Nanobody variants against the PTS EIIA type-4 domain of DagR

Target, from the Salmonella typhimurium transcriptional regulatory protein DagR: DCGVILIAHGATTATSQAQYVNRVLERELFSAIDMPFEQSVHDTLETLTQMIQTRQYRRLILLVDIGSLIHFGSTISKLFQIDVLLMPNITLTSLLEVGLDLSYETSDLPQLTALLQSKNIPCQLCTPQQENGGKVL

Starting nanobody: EVQLVESGGGLVQPGGSLTLSCAASGFTFSINIIAWYRQAPGKKRELVAGVFPSGRRIYMDSVKGRFTISRDNAKNSVYLQMNSLRAEDTAVYYCAALNSDRGYENYWGQGTLVTVSS

Co-folded model of the target and the binder:
């Protein structure tokens, strides 16, 4: 199962945009995490991880409005050992365009990454970077 | 230098219990996500349990209710209490530290073997 989660700064920003795009697409595709002024980056990451675990996603498409959250992609990928397609600098227009591509199945994140990049849509595929144990010091 | 040292593994009968420990040094333990992973022969490494700086804990479904993760920031240590052990819990268990601020560097211990067998 692939999650599609939008994170945006503001008390209702992600929720409002996800609701709008889901209505246009006539599908409950996007989930949302709002990041109001008082909520720290760490609190937001914890909310994200709870959502991923509760819904048992095996792959994630993570859309963020400000690129400072790009580290969530690699962190989540490593923590849950799943592929994460990170899409920074998301706008309403890009959500609509991406939503059309995502309205069909999202079983192949590398292929989707290539498609989006061919349209000059910024995105980065984050994969688990496996290490065989840590350094013994 | 960053160091993570696991201990507490061993041979145990089904239904038994073990406590794993992970001692950390060389980094600011209290701000990291600390997690236990396991890897059985021929299988991919998988998350078992994790604990956030806030104290929030996560568990894979197959261990919920049987395993408990805890952290002691004063001792830079994390523990995994494993109860009601089953044969499928047999694996090498690894402790890892994940720092979300820097787009992350994983630090891993050498692992400790847990064998659940009659």
């Amino acid at each position: 199962d692939c999650g599609v989660i939008l994170i945006a700064h503001g008390a209702t920003t992600a929720t409002s945009q996800a609701q709008y795009v889901n209505r246009v697409l006539e599908r409950e595709l996007f989930s949302a995490i709002d990041m109001p002024f008082e909520q720290s980056v760490h609190d937001t990451l914890e909310t994200l991880t709870q959502m991923i675990q509760t819904r048992q996603y095996r792959r994630l498409i993570l859309l963020v409005d400000i690129g400072s959250l790009i580290h969530f992609g690699s962190t989540i990928s490593k923590l849950f050992q799943i592929d994460v397609l990170l899409m920074p600098n998301i706008t309403l227009t890009s959500l609509l365009e991406v939503g059309l591509d995502l309205s069909y199945e999202t079983s192949d994140l590398p292929q989707l990454t290539a498609l989006l990049q061919s349209k000059n849509i910024p995105c980065q595929l984050c994969t688990p970077q496996q290490e065989n144990g840590g350094k013994v010091l | 230098e960053v160091q993570l040292v696991e201990s507490g593994g061993g041979l145990v009968q089904p239904g038994g219990s073990l406590t794993l420990s992970c001692a950390a040094s060389g980094f600011t333990f209290s701000i990291n996500i600390i997690a236990w992973y396991r890897q059985a022969p021929g299988k991919k490494r998988e998350l078992v349990a994790g604990v956030f700086p806030s104290g929030r804990r996560i568990y894979m479904d197959s261990v919920k209710g049987r395993f408990t993760i805890s952290r002691d920031n004063a001792k830079n240590s994390v523990y995994l209490q494993m109860n009601s052990l089953r044969a499928e819990d047999t694996a090498v268990y690894y402790c890892a530290a994940l720092n979300s601020d820097r787009g992350y560097e994983n630090y891993w211990g050498q692992g400790t073997l847990v064998t659940v067998s009659s």

The site is mostly helical. Target residues Glu46, Thr49, Gln50 and Gln53 face the nanobody's CDR2 loop, target His42 and Lys78 meet CDR3, and target Leu79 and Phe80 lie against the framework. Numbering is sequential along each chain and follows no antibody scheme. All structures and outcomes here are computed, not measured in an experiment.

What does the CDR3 mutation Gly103Pro do to the starting design?

Prediction: Computed binding is about the same. Glycine only grazes target His71 and Ser74, while proline packs against His71 and makes a backbone hydrogen bond to target Lys78. Losses elsewhere, including the bond from binder Arg56 to target Gln50, may offset this. The starting design remains the current lead.

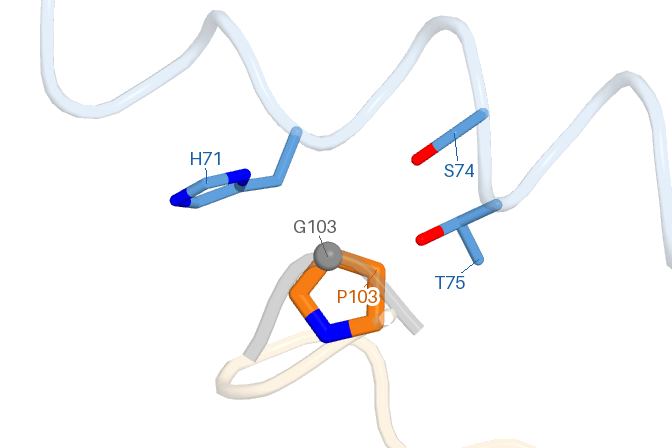
Gly103Pro beside target His71, Ser74 and Thr75, with the old residue gray, the new one orange and target residues blue. Here and below, any dashes link polar atoms that lie close in one sampled model; a bond that most other predictions lack is treated as absent in the text.

How does the design fare with Ile33Gly in CDR1 and Phe52Tyr in CDR2?

Prediction: It is far less likely to bind, by the model. Ile33 had lightly touched target Leu45 and Leu79, and Phe52 had rested on target Glu46 and Thr49. The variant cannot be placed reliably on the target, so its contacts are unknown, and neither mutation can be blamed alone.

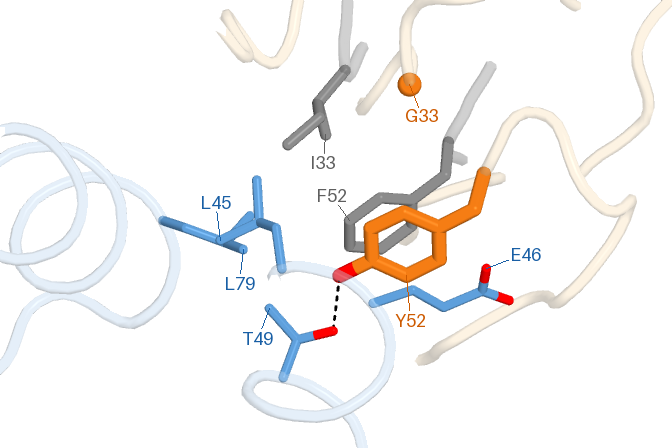
Ile33Gly and Phe52Tyr with target Leu45, Glu46, Thr49 and Leu79.

What follows from Arg56Phe in CDR2?

Prediction: Predicted affinity increases greatly, and this design becomes the current lead. Arginine's hydrogen bond to target Gln50 gives way to a ring lying against target Glu46 and Gln50. Binder Phe52 and Ile58 also gain packing on the same helix. The carbon portions of these polar target side chains seem to suit a nonpolar partner.

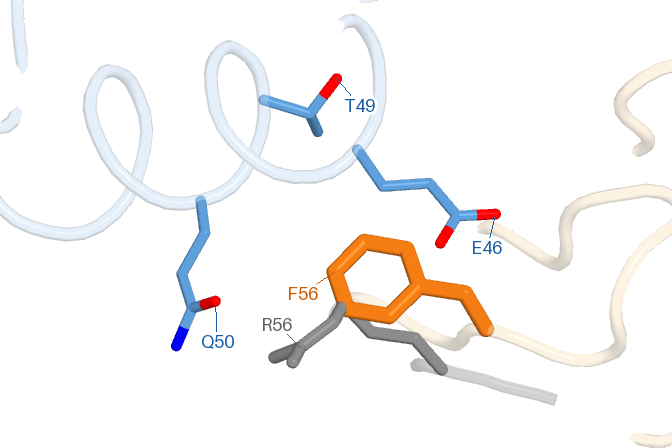
Arg56Phe with target Glu46, Thr49 and Gln50.

What if Phe56Met is combined with Tyr104Glu in CDR3?

Prediction: Computed binding goes up, and both mutations pass into the current lead. Methionine keeps the packing on target Glu46 and Gln50 and adds target Thr49, perhaps because a flexible chain follows the helix more closely. Glu104 only brushes target Lys78, to which Tyr104 had made a backbone hydrogen bond. The share of each mutation is unresolved.

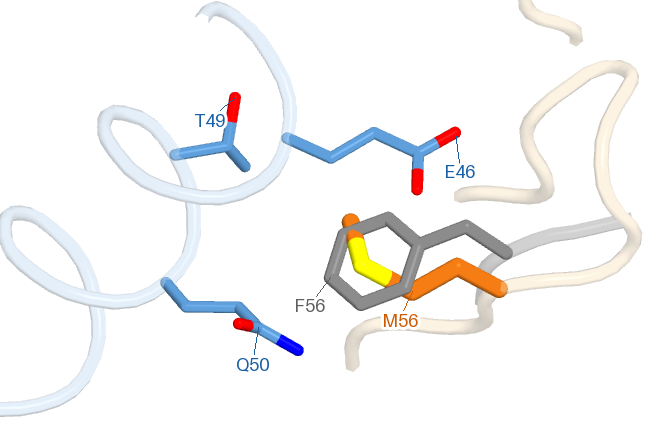
Phe56Met with target Glu46, Thr49 and Gln50.

How do Met56Lys and Gly103Trp act together?

Prediction: The pair is predicted to weaken binding sharply. Lysine hydrogen-bonds to target Gln50 but loses methionine's contact with target Thr49. Tryptophan, where glycine made little contact, covers target His71, Ser74 and Thr75 and hydrogen-bonds to His71. A penalty for positive charge at binder position 56 would fit the arginine result, but the bulky tryptophan could also be responsible.

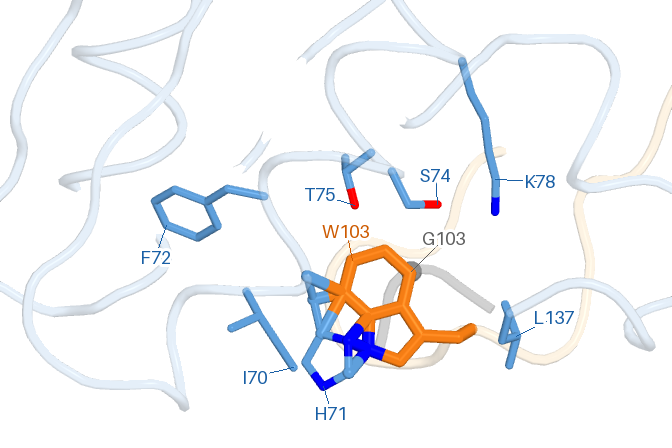
Gly103Trp with nearby target residues, including His71, Ser74, Thr75 and Lys78.

What is the effect of Glu105Asp in CDR3?

Prediction: Predicted affinity hardly moves, and the current lead stands. Glutamate has no stable target contact, and the shorter aspartate only skims target Lys78. Binder Glu1 gains contacts near the end of the target chain, while binder Asp101 loses its bond to target His42. Side-chain length seems to matter little at position 105.

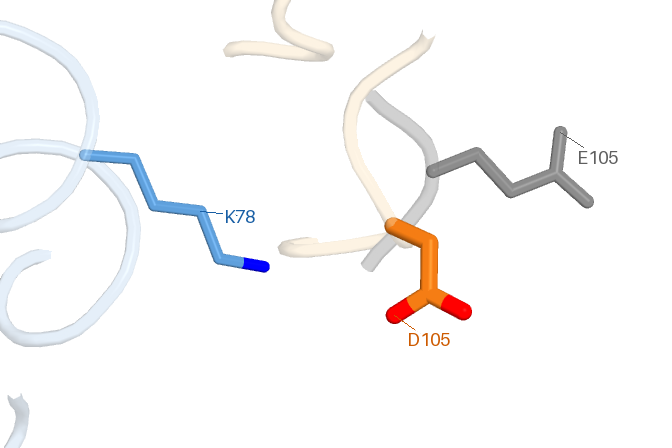
Glu105Asp with target Lys78.

What happens with Leu98Tyr in CDR3?

Prediction: Computed binding goes down slightly. Tyrosine retains leucine's packing on target Lys78 and Leu79 and adds a hydrogen bond to the Lys78 backbone. However, binder Asp61 loses its bond to target Gln56, and binder Asn106 comes off target Lys78. Making room for the ring may cost a little more than it returns.

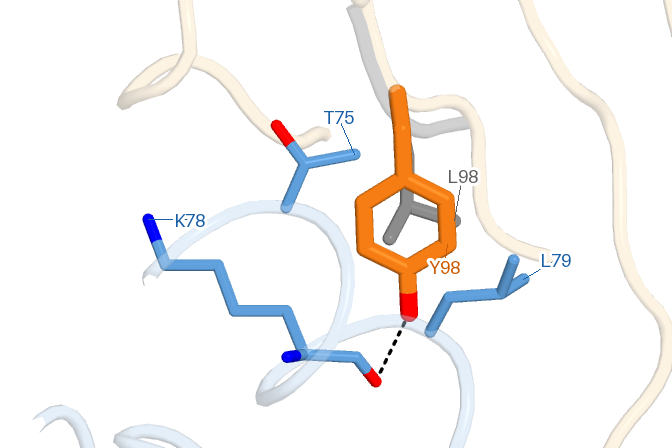
Leu98Tyr with target Thr75, Lys78 and Leu79.

How does Asn106Trp, also in CDR3, compare with the current lead?

Prediction: The design is about as likely to bind, by the model, and is not kept. Tryptophan rests on target Lys78, as asparagine does, but the nanobody shifts. Its N-terminal residues reach target Leu137, while binder Leu98 leaves target Lys78 and Leu79. The exchange appears roughly even.

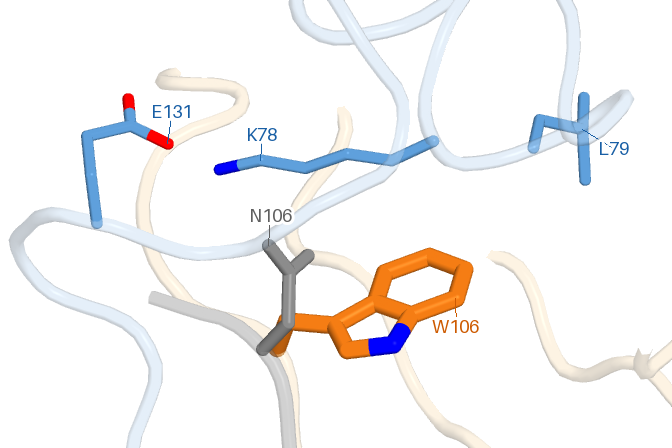
Asn106Trp with target Lys78, Leu79 and Glu131.

What does the CDR3 mutation Asp101Tyr do?

Prediction: Computed binding stays about level, so aspartate remains. Both side chains hydrogen-bond to target His42, and tyrosine also packs against it and target Val41. Elsewhere, binder Asn106 loses contact with target Lys78. A negative charge does not seem essential at position 101.

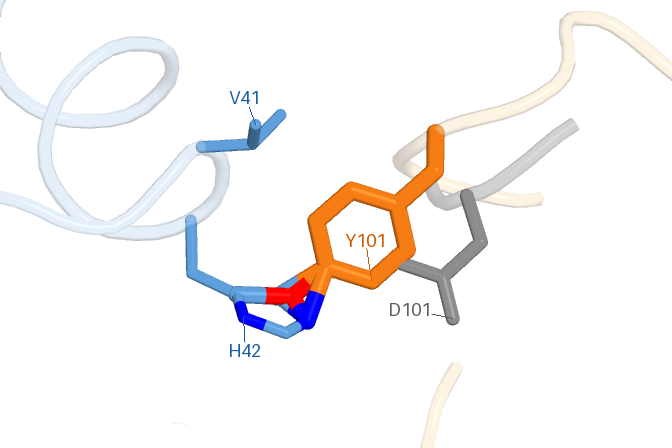
Asp101Tyr with target Val41 and His42.

What comes of Leu98Val?

Prediction: Predicted affinity is essentially unchanged, and leucine stays. The smaller valine still reaches target Lys78 and Leu79, and binder Ile33 now packs on Leu79 too. Either branched aliphatic side chain appears sufficient for this patch.

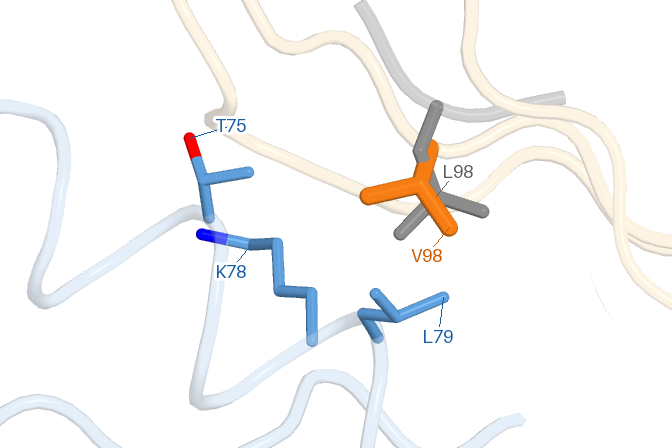
Leu98Val with target Thr75, Lys78 and Leu79.

How does the design respond to Ser100Tyr in CDR3?

Prediction: Predicted affinity decreases. Serine sits loosely beside target His42, Leu45 and Thr75, whereas tyrosine presses on them and makes a backbone hydrogen bond to target His71. The nanobody moves, and its framework residues Tyr37 and Leu47 lose their hold on target Leu79 and Phe80, respectively. The large ring may lever the framework away.

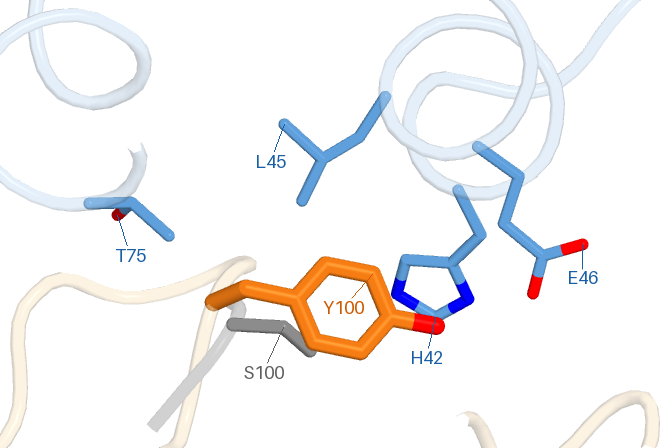
Ser100Tyr with target His42, Leu45, Glu46 and Thr75.

What does Phe52Tyr do on its own?

Prediction: It is predicted to weaken binding. Phenylalanine lies against target Glu46, Thr49 and Leu79. Tyrosine gains target Leu45 and a hydrogen bond to Thr49 but loses Leu79, on which binder Tyr37 also stops packing. The hydroxyl may draw the ring away from a position bridging the target helices.

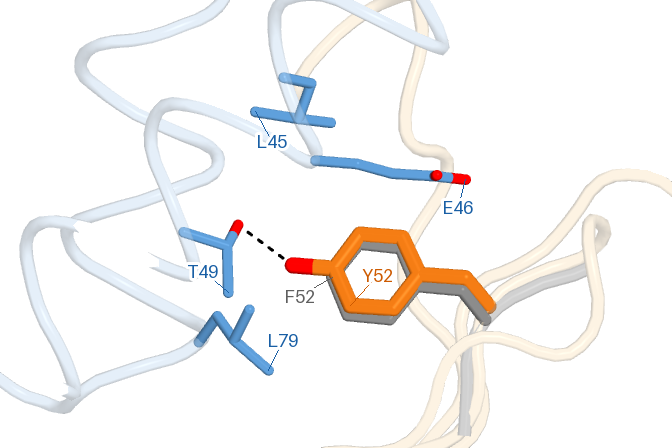
Phe52Tyr with target Leu45, Glu46, Thr49 and Leu79.

What does Gly103Pro do in the current lead, which carries Met56 and Glu104?

Prediction: Predicted affinity is higher, and proline joins the current lead. Glycine's faint contacts are replaced by packing on target His71 and Ser74. Binder Ser100 gains a backbone hydrogen bond to target Thr75, and binder Phe52 reaches target Leu45. Proline may stiffen the loop in a useful shape, but since it made no clear difference in the starting design, its value seems to depend on the surrounding sequence.

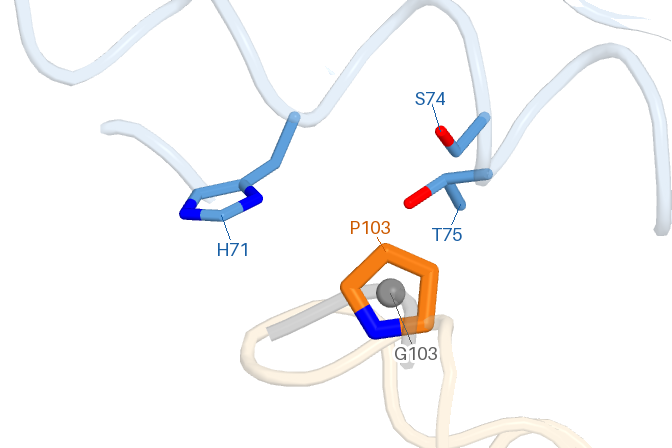
Gly103Pro with target His71, Ser74 and Thr75.

What is the effect of Ile58Asn in CDR2?

Prediction: Computed binding goes down steeply. Isoleucine spans target Thr49, Gln53 and Phe80, while asparagine touches only Gln53. The neighbouring binder Tyr59 also loses its backbone hydrogen bond to Gln53. A polar amide is probably a poor substitute for hydrocarbon beside the target's aromatic ring.

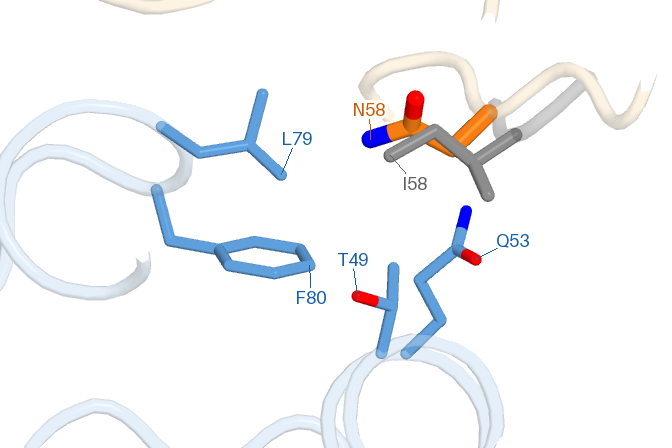
Ile58Asn with target Thr49, Gln53, Leu79 and Phe80.

How does the CDR3 pair Glu104Pro and Asn106Ser fare?

Prediction: By the model, this design is less likely to bind. Glu104 has no steady contact, whereas proline meets target His71 and makes a backbone hydrogen bond to target Lys78. Ser106 trades asparagine's packing on Lys78 for a bond to the backbone of target Asn132. The nanobody shifts, and its Phe52 and Ile58 lose packing, which may explain the result without singling out either mutation.

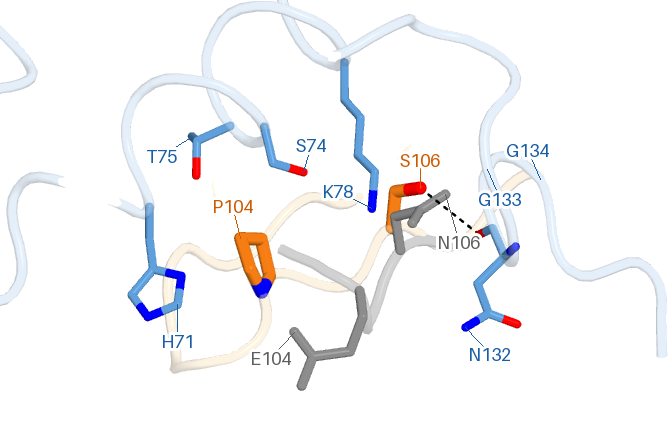
Glu104Pro and Asn106Ser with target residues including His71, Lys78 and Asn132.

What if Ile58His accompanies Asp101Tyr?

Prediction: Predicted affinity is much lower. Histidine keeps isoleucine's partners and adds a hydrogen bond to target Gln53. Tyr101 exchanges the bond to target His42 for packing on target Val41 and a backbone bond to target His71. Meanwhile, binder Tyr37, Leu47 and Phe52 lose packing on the target's Leu79 and Phe80 patch. Asp101Tyr was neutral in an earlier lead, so histidine is the likelier cause, though it is not tested alone.

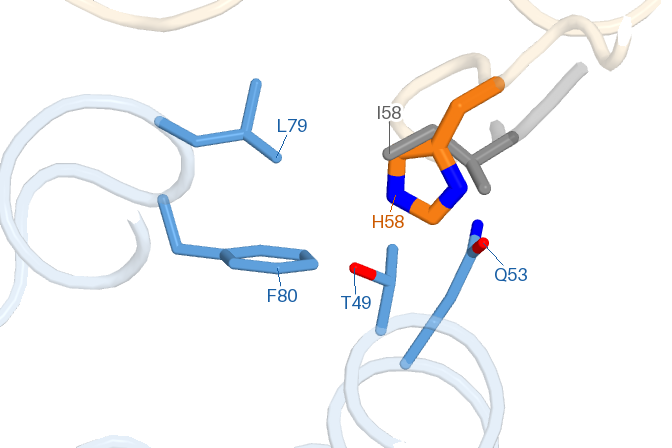
Ile58His with target Thr49, Gln53, Leu79 and Phe80.

What follows from Tyr107Asp in CDR3?

Prediction: Computed binding goes down. Tyrosine has no lasting target contact, and aspartate gains a hydrogen bond to the backbone of target Val136. Yet binder Leu98 loses its packing on target Lys78, and binder Ser100 its backbone bond to target Thr75. Tyrosine may help indirectly by supporting the shape of the loop.

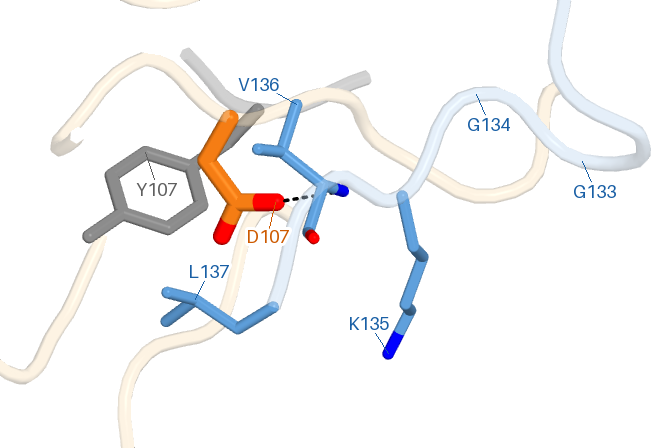
Tyr107Asp with target residues Gly133 through Leu137.

The best design overall carries Arg56Met, Gly103Pro and Tyr104Glu. Its predicted affinity is far higher than that of the starting design, and its interface is modelled with confidence.

Final nanobody: EVQLVESGGGLVQPGGSLTLSCAASGFTFSINIIAWYRQAPGKKRELVAGVFPSGMRIYMDSVKGRFTISRDNAKNSVYLQMNSLRAEDTAVYYCAALNSDRPEENYWGQGTLVTVSS

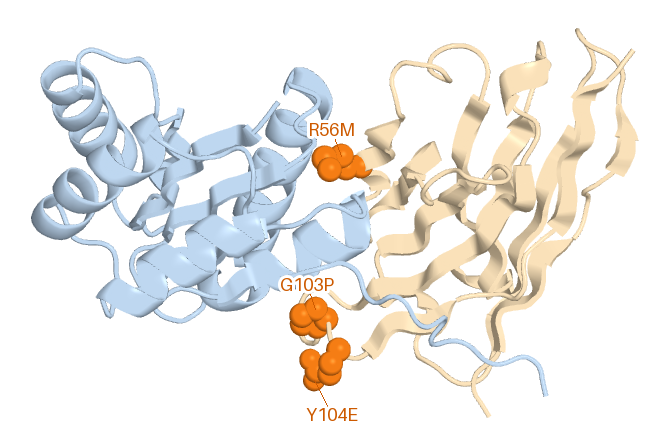
The whole final complex, with the target pale blue, the binder pale orange and side chains that differ from the start as orange spheres.

The predictions favor a nonpolar CDR2 face against the target helices: phenylalanine at binder position 52, methionine or phenylalanine at 56, and isoleucine at 58. They also favor keeping the target's Lys78, Leu79 and Phe80 patch covered by framework Tyr37 and Leu47, with leucine or valine at binder position 98. Around this core, binder Ser54, Tyr59, Asp61 and Asp101 supply hydrogen bonds. In CDR3, the preferred arrangement has a small serine at 100, tyrosine at 107 and, alongside Met56 and Glu104, proline at 103. Binder positions 101, 105 and 106 tolerate the single mutations tried.

The predictions disfavor polar replacements at binder position 58, an added hydroxyl at 52, tyrosine at 100 and more mildly at 98, aspartate at 107, and probably positive charge at 56. A new hydrogen bond is seldom predicted to help when it comes at the expense of packing on the helices.